Nanobody variants against mouse Stard4

Target, mouse StAR-related lipid transfer protein 4 (Stard4): ASISTKLQNTLIQYHSIKEDEWRVAKKVKDVTVWRKPSEEFNGYLYKAQGVMDDVVNNVIDHIRPGPWRLDWDRLMTSLDVLEHFEENCCVMRYTTAGQLLNIISPREFVDFSYTVGYEEGLLSCGVSVEWSETRPEFVRGYNHPCGWFCVPLKDSPSQSLLTGYIQTDLRGMIPQSAVDTAMASTLANFYSDLRKGLR

Starting nanobody: EVQLVESGGGLVQPGGSLRLSCAASGFTFSSYSYIGWVRRAPGKGEELVARISPSGGSTSYADSVKGRFTISADISKNTAYLQMNSLRVEDTAVYYCARKYGWSYSGYKAFDYWGQGTLVTVSS

The two are predicted to dock like this:
Amino acid sequence: ASISTKLQNTLIQYHSIKEDEWRVAKKVKDVTVWRKPSEEFNGYLYKAQGVMDDVVNNVIDHIRPGPWRLDWDRLMTSLDVLEHFEENCCVMRYTTAGQLLNIISPREFVDFSYTVGYEEGLLSCGVSVEWSETRPEFVRGYNHPCGWFCVPLKDSPSQSLLTGYIQTDLRGMIPQSAVDTAMASTLANFYSDLRKGLR
Amino acid sequence: EVQLVESGGGLVQPGGSLRLSCAASGFTFSSYSYIGWVRRAPGKGEELVARISPSGGSTSYADSVKGRFTISADISKNTAYLQMNSLRVEDTAVYYCARKYGWSYSGYKAFDYWGQGTLVTVSS
């Protein structure tokens, strides 16, 4: 309860950061990715925003831990629910494929995940937690507080606005330019892949 | 033990309707699993025609059935349904209800429990 409340409040704080603090990192079609220095680690906090042609519940249901995620997310290679507390929170472990011709080797993350109401929509957020079991084929990364806000579009009730905040420490020995490229591309690809999964 | 039991198949004329049921036992529907309907027609292999995540209400359909088939679930009865309207001869198949595993999602072959199947024949 305390962890979920702190996580939620942190994401709401990110969602209030003034526009002039952000710098554009990438634009693809109607998706914009911004970034600013992270206060959690030596890296960036990324923001992404774009319109989805689906209702909030369906969009978030495809993002939160569950059976839909691996059907569309080409970066994610596995997802295991390690501890289930309630329908809206769990500890999950997921893995990602190698990126940039394996300059970034496959990663694993162990995250607390929490989904809750936000205005007329939903917030699905997470943060990495300690987990002692490791696997030699993966580098254990760390997600600092991150999440996705999804709210209905006022003038178009079949659509929703999806805004994400991501700050991932990939760990290991990766050139910073490769990290920056991978993070921006991953966020843009997330939107295009999710749109295909929703169709 | 997990069981899925289909019912509602039969013979129907083109343009007709059938409603298939999938009664589940041994587990409760949750946001960590979905129920799918898979059909197998002679010479065509398996086709995943519809999926539902009962707790979230999210659904997905194959292009071949969009607009004609509707998947739904009644959580209180632990049962999923496939309403098939405007049936065509090419919808003739054995229809299976299957569960995608709730705690691990490695690969697209993660259906871990299957029903016995129910035959739908569309013929004039």
């Amino acid at each position: 309860a305390s962890i979920s409340t702190k996580l939620q409040n942190t994401l709401i704080q990110y969602h209030s950061i003034k526009e002039d603090e952000w710098r554009v990192a990438k634009k693809v079609k109607d998706v914009t990715v911004w970034r600013k220095p992270s206060e959690e680690f030596n890296g960036y906090l990324y923001k992404a925003q774009g319109v989805m042609d689906d209702v909030v519940n369906n969009v978030i249901d495809h993002i939160r831990p569950g059976p839909w995620r691996l059907d569309w997310d080409r970066l994610m290679t596995s997802l295991d629910v390690l501890e289930h507390f309630e329908e809206n929170c769990c500890v999950m472990r997921y893995t990602t494929a190698g990126q940039l011709l394996n300059i970034i080797s496959p990663r694993e993350f162990v995250d607390f995940s929490y989904t809750v109401g936000y205005e007329e929509g939903l917030l699905s957020c997470g943060v990495s937690v300690e987990w002692s079991e490791t696997r030699p084929e993966f580098v254990r990364g760390y997600n600092h507080p991150c999440g996705w806000f999804c709210v209905p579009l006022k003038d178009s009730p079949s659509q929703s606005l999806l805004t994400g905040y991501i700050q991932t420490d990939l760990r290991g020995m990766i050139p910073q330019s490769a990290v920056d490229t991978a993070m921006a591309s991953t966020l843009a690809n997330f939107y295009s892949d999710l749109r295909k999964g929703l169709r | 033990e997990v069981q899925l039991v289909e019912s509602g198949g039969g013979l129907v004329q083109p343009g007709g309707s059938l409603r298939l049921s999938c009664a589940a036992s041994g587990f409760t529907f949750s946001s960590y699993s979905y129920i799918g309907w898979v059909r197998r027609a002679p010479g065509k292999g398996e086709e995943l025609v519809a999926r539902i995540s009962p707790s979230g209400g999210s659904t997905s359909y194959a292009d071949s059935v969009k607009g004609r088939f509707t998947i739904s679930a009644d959580i209180s009865k632990n049962t999923a349904y496939l309403q098939m309207n405007s049936l065509r001869v090419e919808d003739t198949a054995v229809y299976y209800c299957a569960r995608k595993y709730g705690w691990s999602y490695s690969g697209y072959k993660a259906f871990d429990y299957w029903g016995q199947g129910t035959l739908v024949t569309v013929s004039s």

The site combines helix, loop and strand. The nanobody's CDR1 meets target His84 and Glu87, CDR2 gathers around target Trp68, and CDR3 pairs with the backbone of target Leu79 and Val81. Binder Tyr34, Arg51 and Lys100 converge on target Asp71. Residues below are the binder's unless marked as the target's, and numbering is sequential along each chain, not by an antibody scheme. All structures and effects on binding are computed, with no experimental test.

1. S106L+G107S+Y108G, in CDR3, is predicted to be severely damaging. In the starting design, Ser106 only grazes target Leu70 and Ser78, and the other two lack persistent contacts. The mutant cannot be placed reliably, which may reflect altered loop shape.

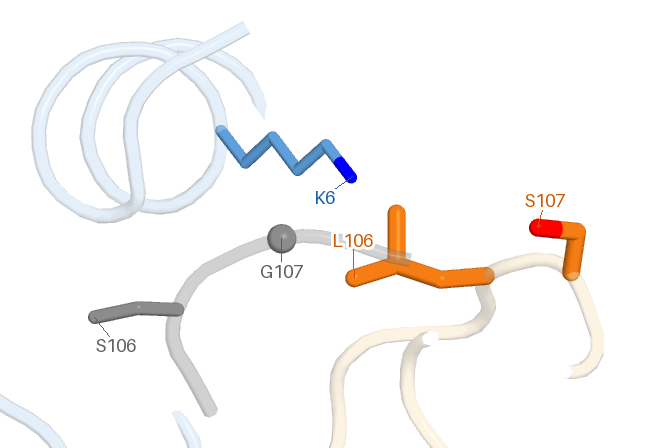
S106L and G107S near target Lys6, with the old binder overlaid on the new pose, old side chains gray, new ones orange and target residues blue. Dashes in these pictures mark polar contacts in a single prediction; the discussion ignores those that don't recur across predictions.

2. Y101P+Y108T is predicted to be tolerated, without gain, so the starting design remains the incumbent. CDR3 position 101 stays out of contact, while Thr108 brushes target Leu70. Tyr32 adds a hydrogen bond to the backbone of target Glu86, with no net benefit.

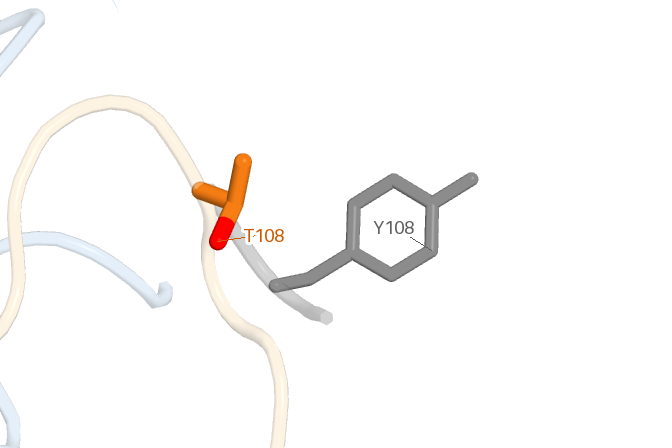
Y108T, with the old binder overlaid on the new pose.

3. S58W+W103I is predicted to impair binding greatly, leaving no credible complex. In the incumbent, Ser58 of CDR2 hydrogen-bonds to target Asn58 and Asp61, and Trp103 of CDR3 rests on target Val81 and His84. An indole may not fit the serine's polar niche, but neither replacement is tested alone.

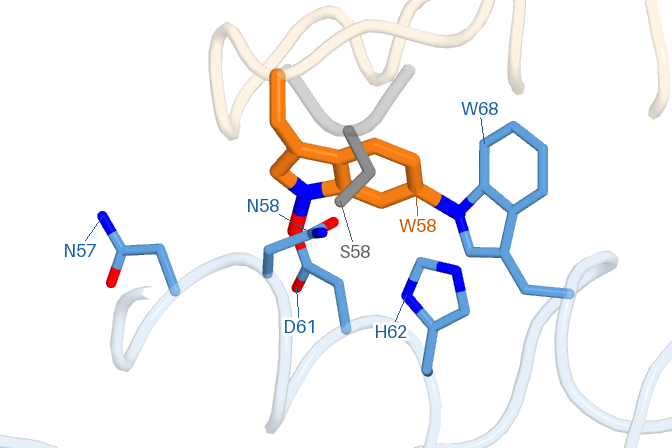
S58W among target Asn57, Asn58, Asp61, His62 and Trp68.

4. Y101S+Y108T is predicted to improve binding and becomes the incumbent. Neither position holds a lasting contact before or after, although Tyr32 now leans on target Glu87. This differs from mutant 2 only at 101, so serine is favored over proline there, perhaps because it leaves the CDR3 backbone freer.

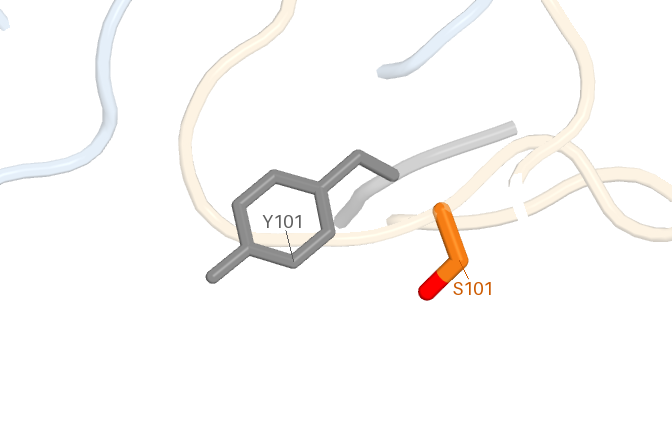
Close-up of Y101S.

5. With S53N+S104T+S106T, binding is predicted to diminish sharply. The incumbent's Ser53, in CDR2, lies against target Trp68, while Ser104 and Ser106 in CDR3 hydrogen-bond to target Asp80. The mutant has no dependable placement. Threonine preserves the hydroxyls, so crowding of the target indole by asparagine is a plausible cause.

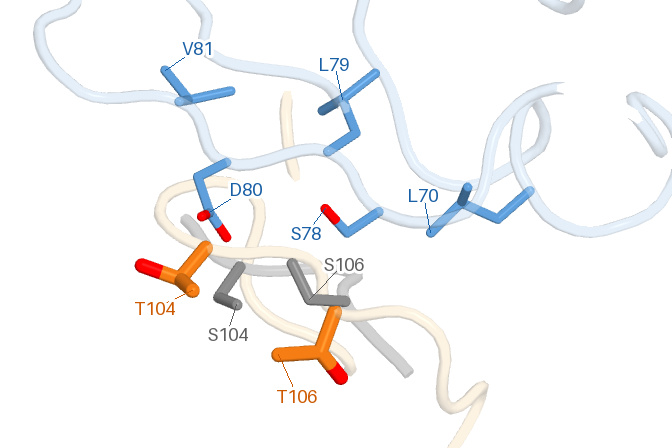
S106T and S104T beside target Leu70, Ser78, Leu79, Asp80 and Val81.

6. Y32T+R51H+S58Y is predicted to be highly damaging, and the binding geometry becomes uncertain. Threonine removes the CDR1 ring that lies against target Val81, His84, Glu87 and Cys90. Histidine, shorter and mostly neutral, is ill suited to Arg51's salt bridge with target Asp71, and tyrosine puts bulk in Ser58's niche. Any of these could be responsible.

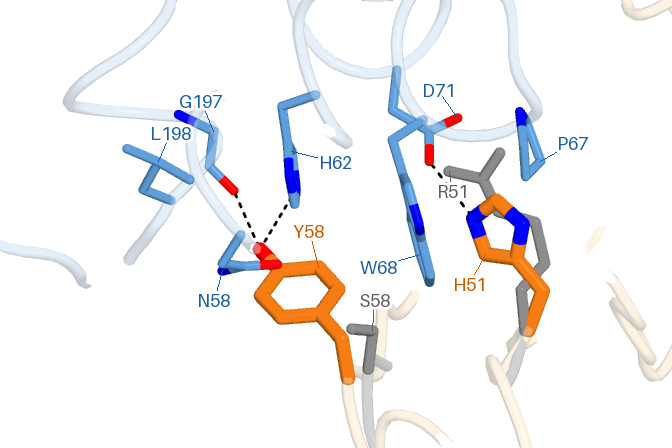
S58Y and R51H, old binder overlaid on the new pose, with target Asn58, His62, Pro67, Trp68, Asp71, Gly197 and Leu198.

7. Y34M+K100V+W103Y is predicted to be roughly neutral and is not kept. Met34 still covers target Pro67 and Trp68, and Tyr103 retains the backbone bond to target Val81. Tyr34's hydrogen bond and Lys100's salt bridge to target Asp71 disappear. New hydrogen bonds may compensate, from Ser31, Gly102 and Lys109 to target Arg64, His84 and Pro67, respectively.

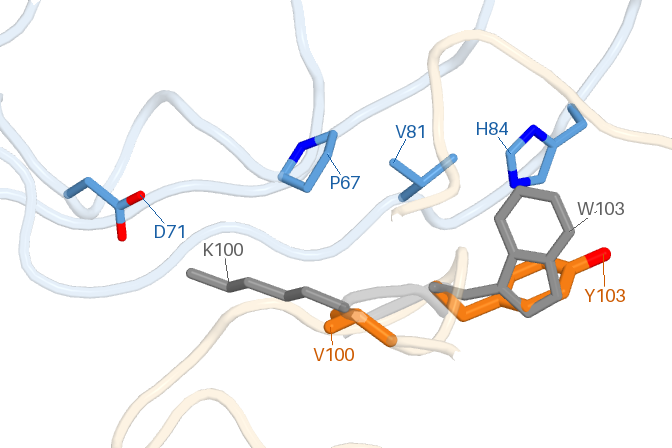
W103Y and K100V with target Pro67, Asp71, Val81 and His84.

8. I35M+W103T+S104T+S106T is predicted to be slightly advantageous and becomes the incumbent. Thr103 gives up tryptophan's packing against target Val81 and His84 but keeps the backbone bond. Thr104 preserves its hydrogen bond to target Asp80, whereas Thr106 does not. Position 35 stays outside the interface, and Thr108 settles against target Asp71. These contacts do not readily explain the small gain.

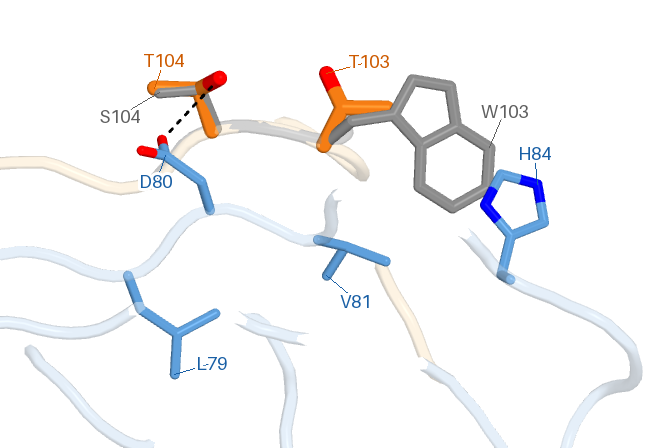
W103T and S104T with target Leu79, Asp80, Val81 and His84.

9. M35I+A110Y is predicted to leave binding essentially unchanged, and the incumbent stays. Consistent with that, neither CDR1 position 35 nor CDR3 position 110 engages the target, before or after.

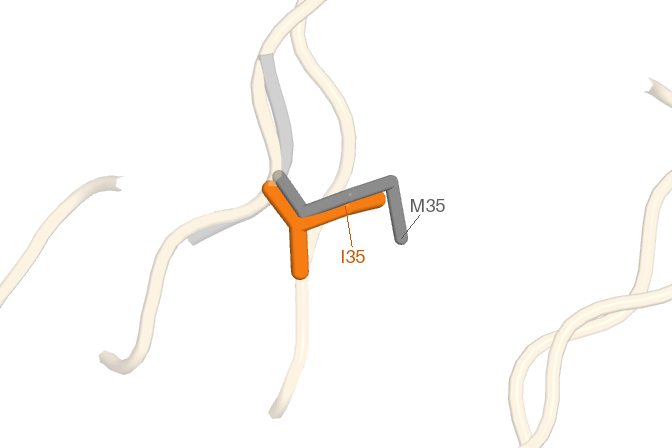
Close-up of M35I.

10. Y34L+T103L+G107T is predicted to impair binding. Leu103 and Thr107 gain packing against target Val81 and Leu70, respectively, but Leu34 cannot hydrogen-bond to target Asp71. Ser58 also loses its bond to target Asn58, and Lys100 lets go of target Pro67. Since mutant 7 tolerates losing Tyr34's hydroxyl, the wider loosening may matter more.

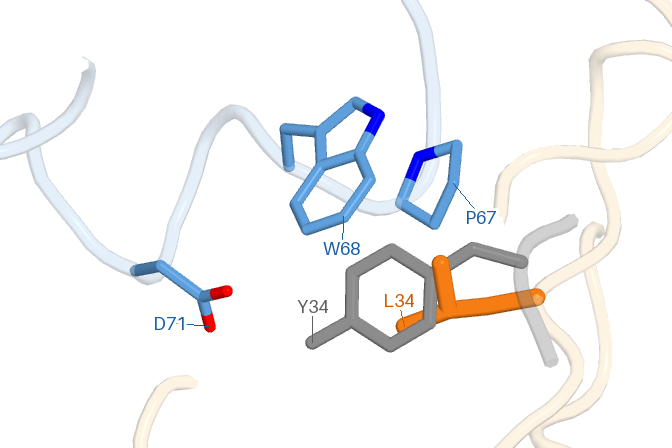
Y34L beside target Pro67, Trp68 and Asp71.

11. For T59I+Y105S+K109Y, the predicted damage is severe, and no trustworthy complex emerges. In the incumbent, Tyr105 lies across target Gly66, Pro67, Leu70 and Leu79, Lys109's backbone bonds to target Asp71, and CDR2's Thr59 skims target Asn58 and Trp68. A ring is removed, a charge lost and bulk added together, so the cause is unresolved.

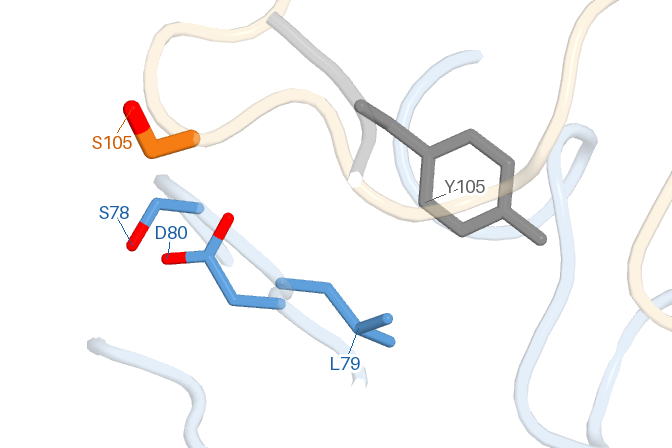
Y105S near target Ser78, Leu79 and Asp80, with the old binder overlaid on the new pose.

12. M35I+G102A+T104V is predicted to be tolerated but does not displace the incumbent. Where Gly102 only grazes target Val81, alanine pairs with its backbone and touches target Gly66. Val104 lacks the hydroxyl that bonds to target Asp80, and Thr108 leaves target Asp71, so gains and losses may cancel.

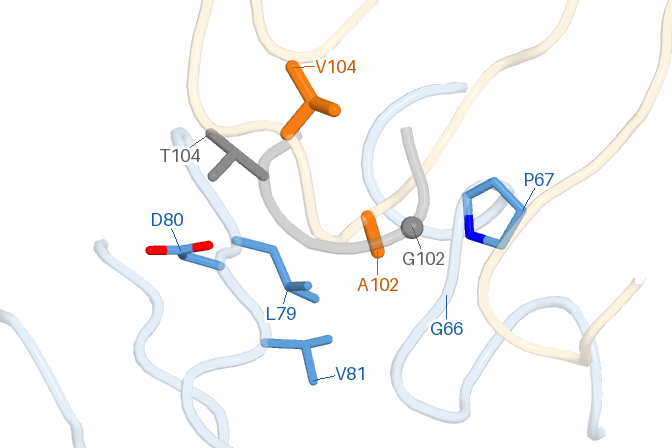
G102A and T104V with target Gly66, Pro67, Leu79, Asp80 and Val81.

13. M35I+T108Y is predicted to diminish binding. Thr108 rests against target Asp71, whereas the restored tyrosine finds no stable partner. Because M35I appears in neutral mutants 9 and 12, the bulky ring at 108 is the likelier cause.

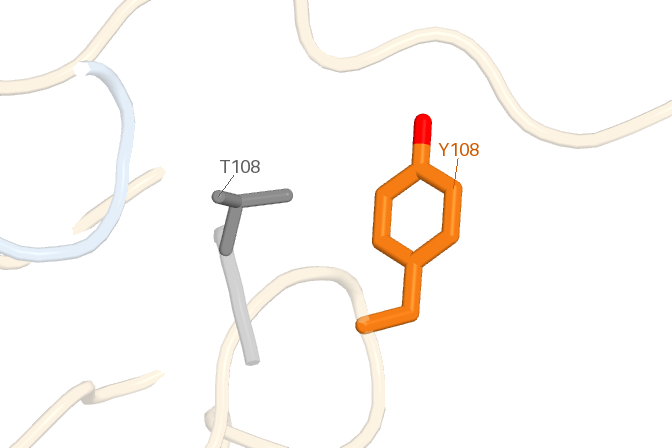
T108Y, with the old binder overlaid on the new pose.

14. M35I+G102A+T104V+Y105S is predicted to boost binding and becomes the incumbent. It differs from mutant 12 only by Y105S, which therefore earns the credit in this background. Ser105 surrenders tyrosine's broad packing and its backbone bond to target Leu79, merely brushing target Asp80. Ala102 again pairs with target Val81, and Lys109 now lies against target Leu70. The smaller residue may let CDR3 settle differently, although mutant 11 shows that it is no guarantee of benefit.

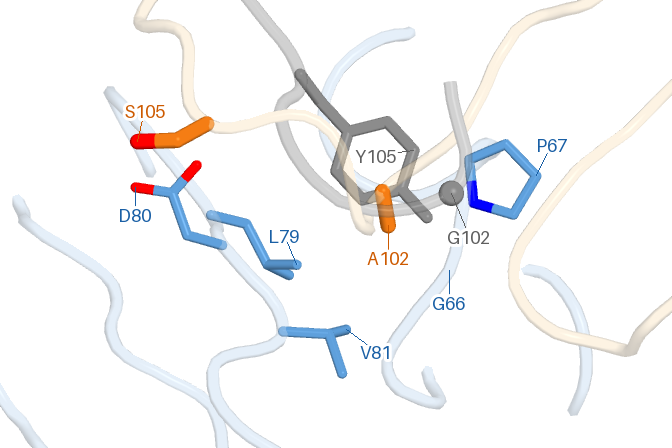
Y105S and G102A, old binder overlaid on the new pose, with target Gly66, Pro67, Leu79, Asp80 and Val81.

15. S33I+A102L+T108V is predicted to be damaging. Ile33 in CDR1, like serine, hardly reaches target Pro67. Leu102 spreads over target Gly66, Leu79 and Val81, and Val108 presses on target Leu70. However, the backbone bond to target Val81 passes from position 102 to Val104, and Tyr32 loses contact with target Glu87 and Cys89. The added hydrophobic bulk may displace both loops.

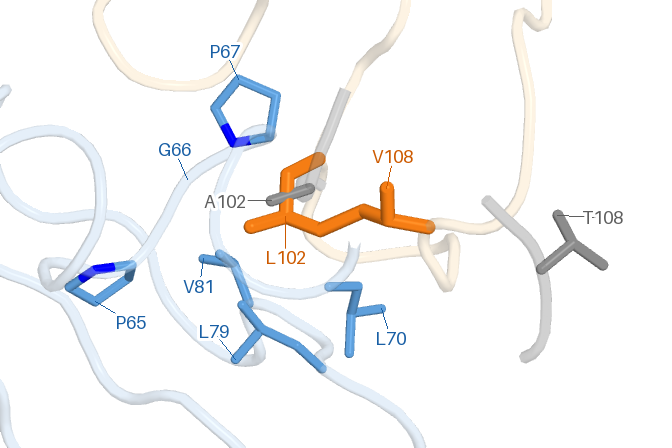
A102L and T108V with target Pro65, Gly66, Pro67, Leu70, Leu79 and Val81.

The best design overall is mutant 14: EVQLVESGGGLVQPGGSLRLSCAASGFTFSSYSYIGWVRRAPGKGEELVARISPSGGSTSYADSVKGRFTISADISKNTAYLQMNSLRVEDTAVYYCARKSATVSTGTKAFDYWGQGTLVTVSS

Relative to the start it carries Y101S+G102A+W103T+S104V+Y105S+S106T+Y108T, all in CDR3. It is predicted to bind far better, with moderate confidence in the modeled interface.

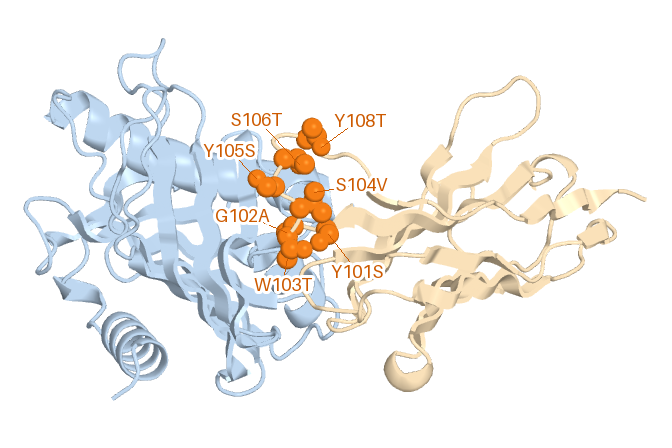
The final complex, with the target pale blue, the binder pale orange and side chains that differ from the start as orange spheres.

The predictions favor keeping the CDR1 and CDR2 contacts. Ser31 hydrogen-bonds to target Glu87, and aromatic Tyr32 covers target Val81, His84 and Cys90. Small serines at 53, 58 and 60 surround target Trp68, with Ser58 also bonding to target Asn58 and Asp61. Tyr34 and the cationic Arg51 and Lys100 meet target Asp71, though Tyr34 and Lys100 are replaceable in one combination.

In CDR3, the predictions favor compact side chains over the original aromatics: serine at 101 and 105, threonine at 103 and 108, and alanine at 102, whose backbone pairs with target Val81. They argue against enlarging positions 53 or 58, replacing Tyr32 or Arg51, or putting leucine at 102 or tyrosine at 108, although each warning rests on combined replacements. More hydrophobic contact alone does not reliably improve predicted binding at this site.